# Swapping side chains in a nanobody against protein-L-isoaspartate O-methyltransferase

The target is protein-L-isoaspartate O-methyltransferase from Halarsenatibacteraceae.

Target sequence: MREKYRQAREEMIENQLKRRGIDDGKILEAFRQVPRHEFVPEKNRHKAYRDHPLPIGEEQTISQPYIVAYMMEKIKPEGDNRLLEVGSGCGYVLALLAEIAAEVYGVERRSSLVEMSRKNLKDLGYDLEIKHGDGTRGWSEKSPFDGIIVSAAAGKIPDHLKKQLAIGGRMIIPISRKVFQQQLVLVKRTGGGRYDTRKLNPVRFVPLLEGKE

Starting nanobody, numbered sequentially: QVQLQESGGGLEQAGDSLRLSCAASGLTFGSYISGWFRQAPGKEREFVAYIIEISGSTYYTNSVKGRFTISRDNAKNTVYLQMNSLKPEDTAVYYCARVLLGMAVDPDDNNLYWGQGTQVTVSS

Structure prediction before any mutation:
């Protein structure tokens, strides 16, 4: 049976991703396979493929498709990778990562979002582990990670997350500089205790909060 | 499309109180932060306070902590700044701002919206 939103999703890929320079075939195919509209409340599904974030409840959003694709390109996911998303929200980015990588893990601080994301993912045939926990502490029992995506802004790069990168691993994280001034930072672990950092594009994400709810 | 309208500015004496309001219209879907900035003559615009609209969490610059309170009435789409114990140093044009979360900042459309400003003058 043909999917109701397939044309809108193909237009999103063409007009929002490819047109802006996203050209990694694995990432583009992941966006083609994952039905974004299934991760938003029913009343907003007709807006799911617009070039904007949408509210998903619990003070959280499903991010703009472009910024998600851009962040995924920066961590360079591969099929044999072990990946972590901090601030997994509704599970959309987890599903995208699972189309590429062997092991995908999420940490989400709000129990209601953990429940929502588990349901969304199971309904679509994804079997992924999500921890209800403090995102600033990562998931040490599943580390090291080849890639970490942080979908919330921190005041500084959390030490726990840096230490959970495999050598050669990459983390993409928004860092707050001033109010309403956040910049993506790419962190690459180059050795034991050695890291390279690079400032990237300005962005705006929800704050990364300590603790869990 | 989103428009913000401040009101409530005026001339006050030091030690007095004043309440600013910022009504939002033309709203779209999304999660927002609302806030207040101010610009004194010859100075850069500086952050005063913000509130995360859905959670109600608030943040203040150090010079106003304990004197100013930001709040929001979600039903009216209005954010307030209650300014108590005013000082001459609080004299500035106050701007409300609203920003959509979860996206890249685009030079042409960064989903950061500003009001036109309201003057607050505090005399000794």
């Amino acid at each position: 049976m043909r999917e109701k939103y397939r044309q809108a999703r193909e237009e999103m890929i063409e007009n929002q991703l490819k047109r802006r320079g996203i050209d990694d075939g694995k990432i583009l195919e992941a966006f083609r396979q994952v039905p974004r509209h299934e991760f938003v409340p029913e009343k907003n599904r007709h807006k799911a493929y617009r070039d904007h974030p949408l509210p998903i409840g619990e003070e959280q959003t499903i991010s703009q498709p472009y910024i998600v694709a851009y962040m995924m390109e920066k961590i360079k996911p591969e099929g044999d990778n072990r990946l972590l998303e901090v601030g997994s929200g509704c599970g959309y980015v987890l599903a995208l990562l699972a189309e590429i990588a062997a092991e995908v893990y999420g940490v989400e601080r709000r129990s209601s979002l953990v429940e929502m994301s588990r349901k969304n993912l199971k309904d679509l045939g994804y079997d992924l582990e999500i921890k209800h926990g403090d995102g600033t502490r990562g998931w040490s029992e599943k580390s090291p990670f080849d890639g970490i995506i942080v979908s919330a802004a921190a005041g500084k790069i959390p030490d726990h997350l840096k230490k959970q990168l495999a050598i050669g691993g990459r983390m993409i994280i928004p860092i707050s500089r001033k109010v309403f001034q956040q910049q993506l930072v790419l962190v690459k672990r180059t050795g034991g205790g050695r890291y390279d950092t690079r400032k990237l594009n300005p962005v705006r994400f929800v704050p990364l909060l300590e603790g869990k709810e | 499309q989103v428009q913000l309208q401040e009101s409530g500015g005026g001339l006050e004496q030091a030690g007095d109180s004043l309440r600013l309001s910022c009504a939002a219209s033309g709203l779209t879907f999304g999660s927002y932060i609302s806030g207040w900035f101010r610009q004194a003559p010859g100075k850069e615009r500086e952050f005063v306070a913000y509130i995360i609209e859905i959670s109600g969490s608030t943040y203040y610059t150090n010079s106003v902590k304990g004197r100013f309170t930001i709040s929001r009435d979600n039903a009216k789409n209005t954010v307030y700044l209650q300014m108590n114990s005013l000082k001459p140093e609080d004299t500035a044009v106050y701007y409300c701002a609203r920003v959509l979360l979860g996206m890249a900042v685009d030079p042409d459309d960064n989903n950061l919206y500003w009001g036109q400003g309201t003057q607050v003058t505090v005399s000794s």

Every structure and binding effect described here is a computed prediction, not a measurement.

## Step 1: V105W

Binder V105, in CDR3, rests against target P202, V203 and R204, with a backbone hydrogen bond to P202. With tryptophan, predicted binding is weaker, so the starting design remains the baseline. No reliable pose emerges, perhaps because the indole is too bulky where the backbones run so close.

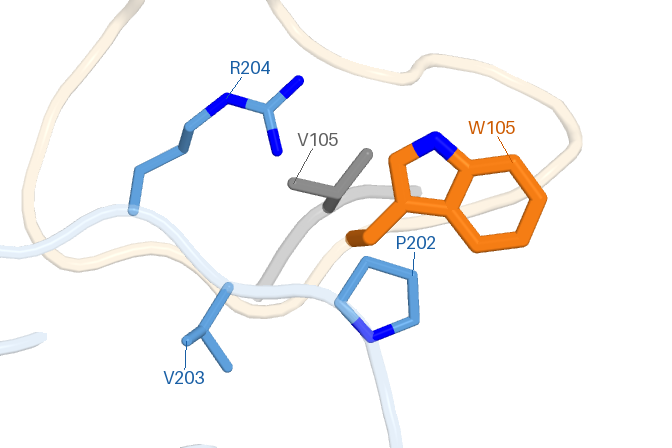
V105W beside target P202, V203 and R204, with the old side chain gray, the new one orange and target residues blue. The close-ups each come from a single predicted structure, whose polar contacts are dashed; the text follows the consensus of the predictions, so the two can differ.

## Step 2: F29L

In CDR1, F29 touches target K47, H52, L54 and P55. Leucine makes predicted binding stronger and joins the baseline. It retains the contacts with target K47 and L54, suggesting that a smaller, flexible hydrophobe fits more comfortably than a ring, despite touching less.

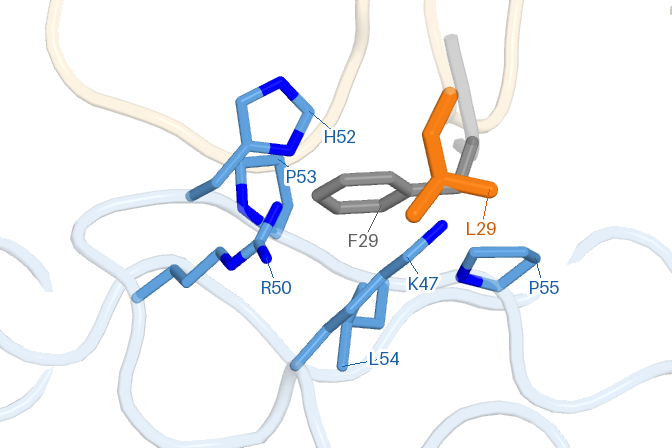
F29L among target K47, H52, L54 and P55.

## Step 3: G102K

G102 in CDR3 forms backbone-to-backbone hydrogen bonds with target Q64 and R204. Predicted binding is much weaker with lysine, and the swap is dropped. The nanobody can no longer be placed with confidence. Having no side chain probably lets glycine approach both partners closely.

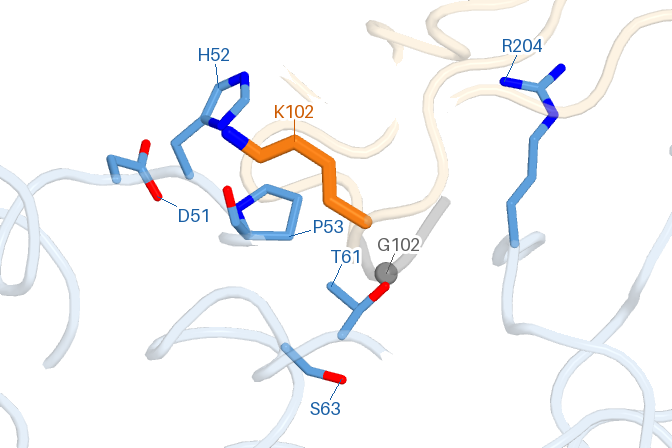
G102K laid onto the earlier pose, near target D51, H52, P53, T61, S63 and R204.

## Step 4: S57T

S57 in CDR2 has no consistent target contact. Threonine leaves predicted binding about the same, so serine stays. The new side chain only grazes target R110 and L209, apparently too lightly to matter.

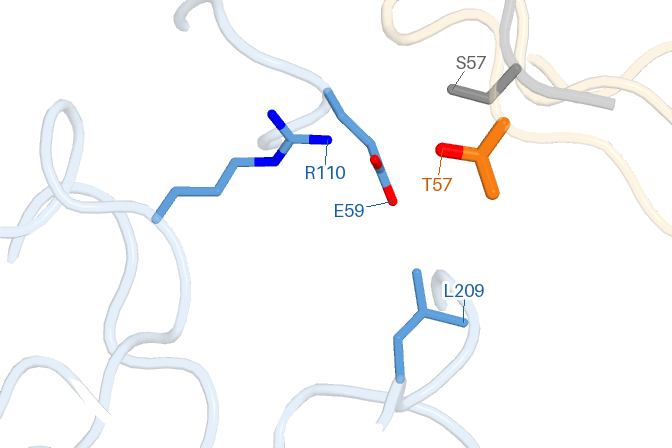
S57T with target E59, R110 and L209.

## Step 5: L112I

Binder L112 leans on target F180. Predicted binding hardly changes with isoleucine, and the baseline stands. Isoleucine reaches target F180 and R204; elsewhere, binder S31 gains packing against target T61 and binder L29 loses target L54. Either isomer seems to supply adequate hydrophobic surface.

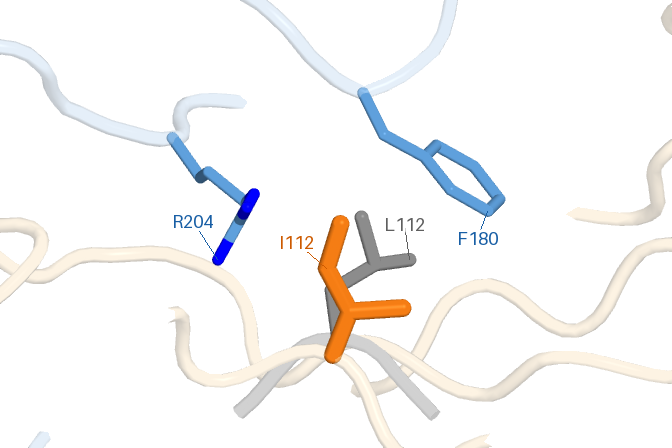
L112I beside target F180 and R204.

## Step 6: A104P

The backbone of CDR3's A104 hydrogen-bonds to target Q64. Proline weakens predicted binding and is not kept. The pose shifts, and the proline backbone bonds to target R20 instead. Among other rearrangements, binder M103 gains a bond to target Q64 while binder G102 loses its own. Proline lacks an amide hydrogen and restricts the backbone, either of which could unsettle this loop.

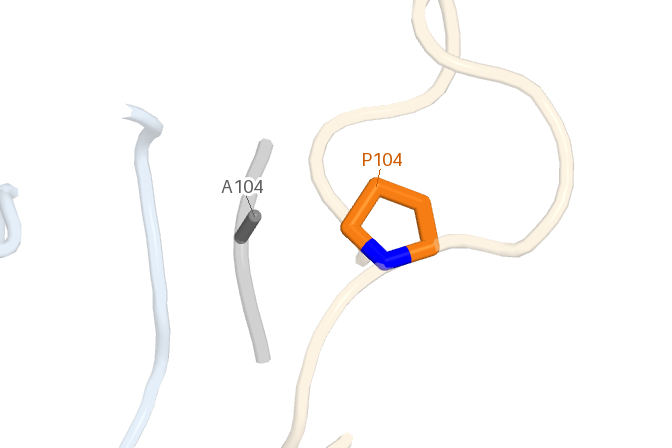
A104P, with the old binder laid onto the new pose.

## Step 7: V105L

Leucine replaces binder V105, which lies along target P202, V203 and R204. Predicted binding is weaker, and valine stays. The variant has no dependable pose; even one extra carbon, with the branch moved outward, may be awkward here.

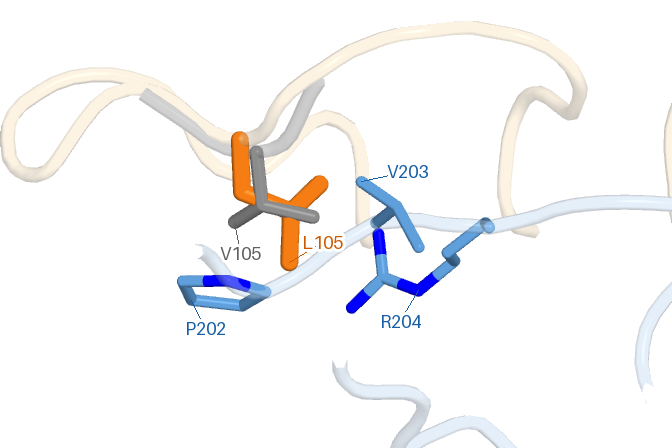
V105L beside target P202, V203 and R204.

## Step 8: V99P + V105I

Binder V99 contacts target F180 and R204, while binder V105 meets target P202 through R204. Together the swaps make predicted binding much weaker, and both are discarded. The pose is uncertain. Proline could distort CDR3 and isoleucine could crowd the target, but their effects cannot be separated.

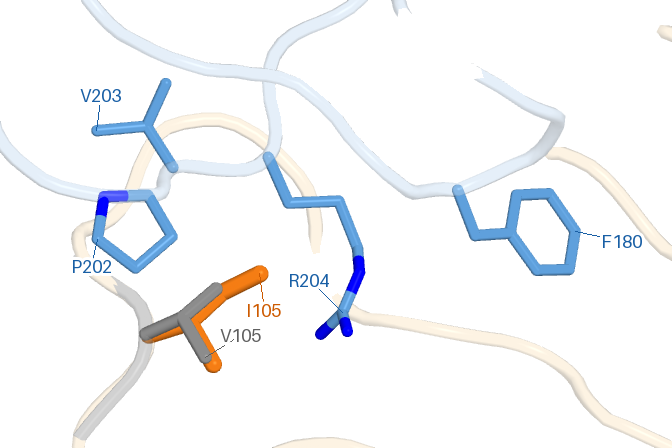
V105I with target F180, P202, V203 and R204.

## Step 9: S55R + V105Y

In the baseline, CDR2's S55 has no persistent partner, whereas binder V105 adjoins target P202, V203 and R204. The pair gives weaker predicted binding and is set aside. Arginine touches target E59. Tyrosine keeps its bond and contact with target P202 but loses V203 and R204. Poorer packing at 105 would fit the earlier steps, though arginine may contribute.

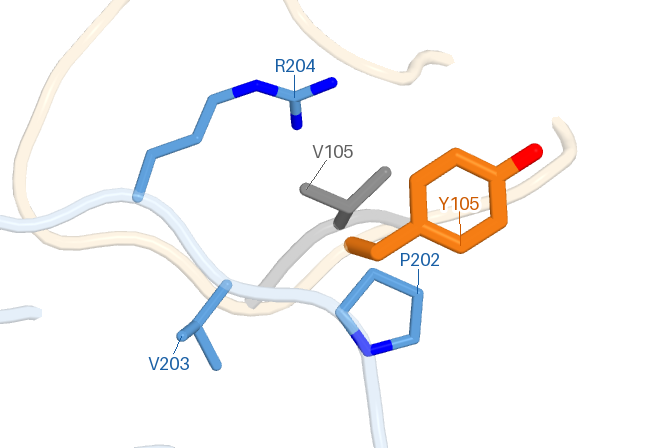
V105Y beside target P202, V203 and R204.

## Step 10: G30N

G30 in CDR1 just brushes target H52 and P55. With asparagine, predicted binding is weaker, so glycine remains. No trustworthy pose results, and such faint contacts do not explain why; the loop may need glycine's backbone freedom.

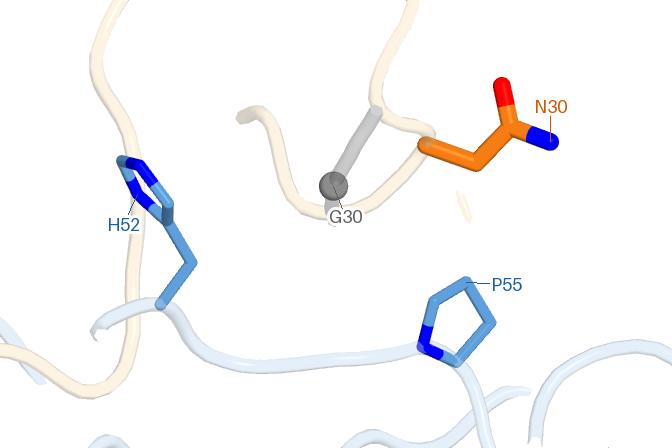
G30N near target H52 and P55.

## Step 11: S31Q

Binder S31 hydrogen-bonds to target T61. Predicted binding is essentially unchanged with glutamine, which is not adopted. The longer side chain bonds to the backbone of target E59 instead, plausibly an even trade.

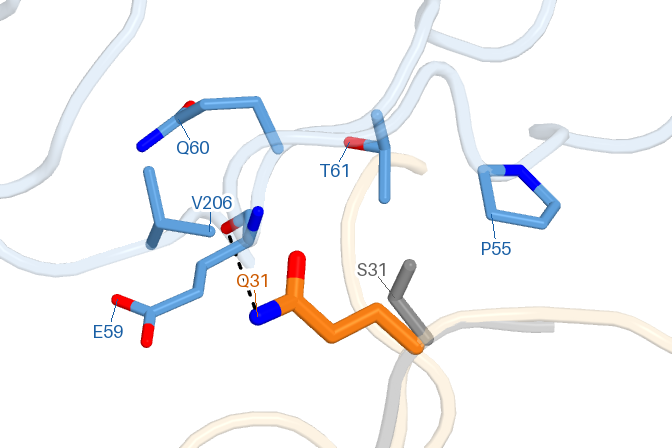
S31Q among target P55, E59, Q60, T61 and V206.

## Step 12: I54L + V99A

I54 in CDR2 touches target E59, and V99 in CDR3 touches target F180 and R204. Predicted binding becomes much stronger, and both swaps enter the baseline. Each new residue keeps the same partners, while binder L29 loses target L54, so the contacts do not explain the gain. Alanine might relieve crowding, or leucine might sit better against E59, but neither swap can be credited alone.

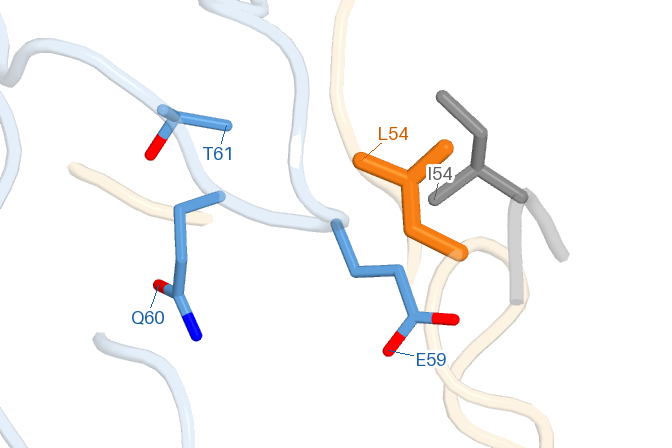
I54L beside target E59, Q60 and T61.

## Step 13: S31T

In this baseline, binder S31 only skims target T61. Threonine makes little difference to predicted binding, and serine is retained. A hydrogen bond to T61 does form, but it may merely replace one to water.

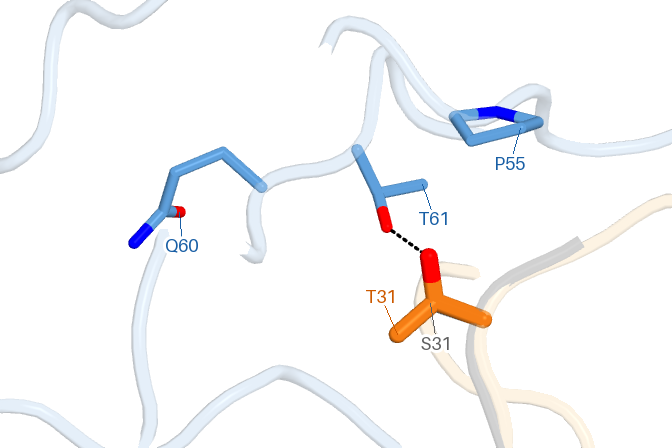
S31T with target P55, Q60 and T61.

## Step 14: L100Y

L100 in CDR3 nestles against target H52 and P53. Tyrosine makes predicted binding much weaker and is rejected. It touches the same residues, so the contacts offer no explanation. A rigid ring with a polar tip may suit this spot less well than an aliphatic chain.

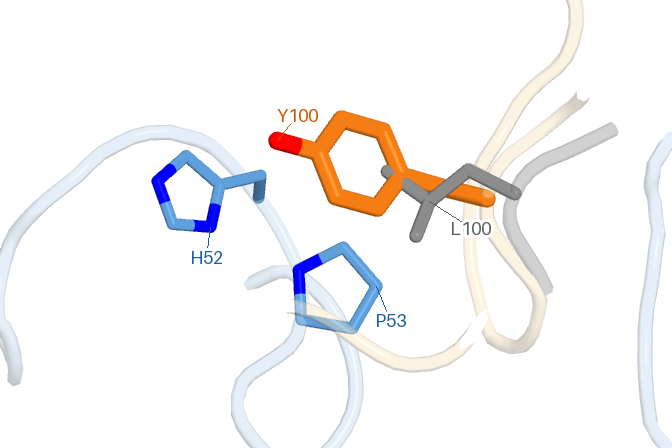
L100Y beside target H52 and P53.

## Step 15: I33M

I33 in CDR1 sits against target F180. Predicted binding is stronger with methionine, which is carried forward. It keeps that contact, and binder framework residue F37 now also reaches target V179. The flexible, unbranched chain probably molds around the ring, letting this hydrophobic target loop settle closer.

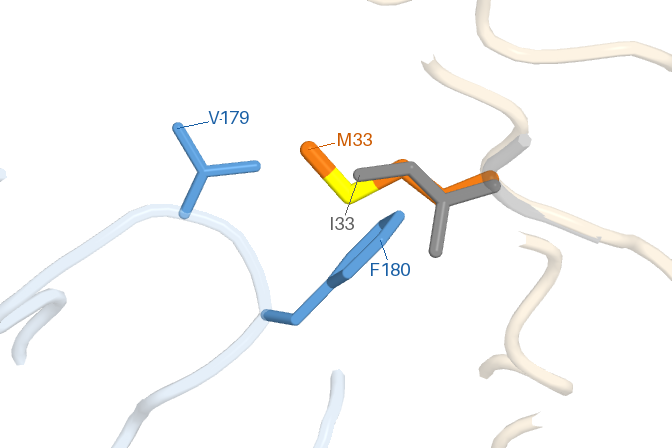
I33M beside target V179 and F180.

## Step 16: D109E

Binder D109 forms a salt bridge with target R204. With glutamate, predicted binding stays about level, and aspartate is kept. Glutamate finds no lasting partner, but the backbone of binder N110 gains a hydrogen bond to R204, which may offset the lost bridge.

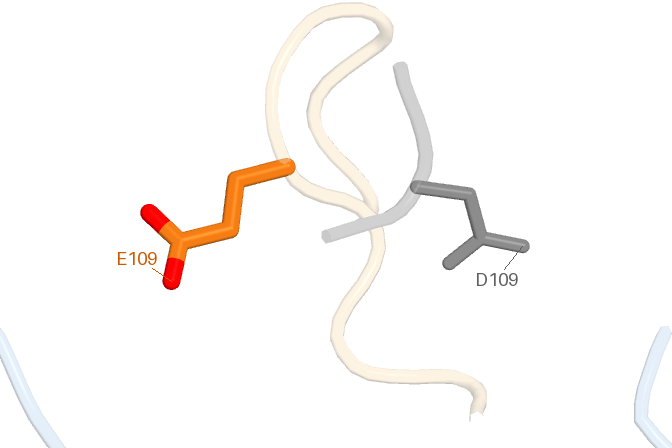
D109E, with the old binder laid onto the new pose.

## Step 17: I52V

I52 in CDR2 contacts target P207. Predicted binding is similar with valine, leaving the baseline as it is. Valine still meets P207, now joined by binder Y50, and binder S31 touches target T61. Isoleucine's extra carbon appears dispensable.

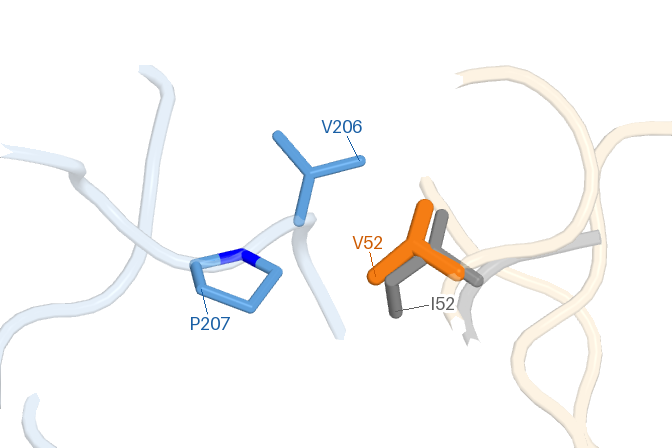
I52V near target V206 and P207.

## The final design: F29L + I33M + I54L + V99A

The best design is the baseline from step 15. Its predicted binding is much stronger than the starting nanobody's, and its interface is modelled with confidence.

Final sequence: QVQLQESGGGLEQAGDSLRLSCAASGLTLGSYMSGWFRQAPGKEREFVAYIIELSGSTYYTNSVKGRFTISRDNAKNTVYLQMNSLKPEDTAVYYCARALLGMAVDPDDNNLYWGQGTQVTVSS

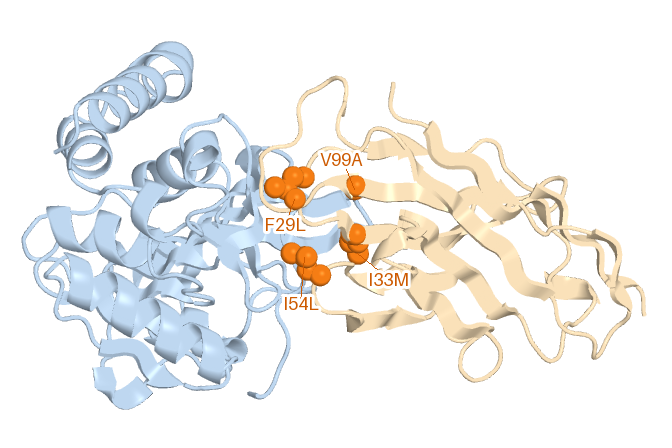
The final complex, with the target pale blue, the binder pale orange and side chains that differ from the start as orange spheres.

## What this target wants from a binder

The predictions favor a CDR3 whose backbone, from G102 to V105, hydrogen-bonds to target Q64, P202 and R204. In the binder, that goes with glycine at 102, alanine rather than proline at 104 and compact valine at 105, plus leucine at 100 against target H52 and P53.

They also favor a hydrophobic cradle for target V179 and F180, built from binder M33, F37, F47, Y50, A97, A99 and L112. Flexible methionine is preferred at 33. Alanine at 99 is supported only together with leucine at binder position 54, beside target E59 and Q60. In CDR1, leucine is preferred to phenylalanine at 29, and glycine to asparagine at 30.

The modest swaps tried at binder positions 31, 52, 57, 109 and 112 barely affect predicted binding, even when a hydrogen bond or salt bridge comes or goes. The predictions argue chiefly against added bulk at 100, 102 and 105, and against proline within the hydrogen-bonded stretch of CDR3.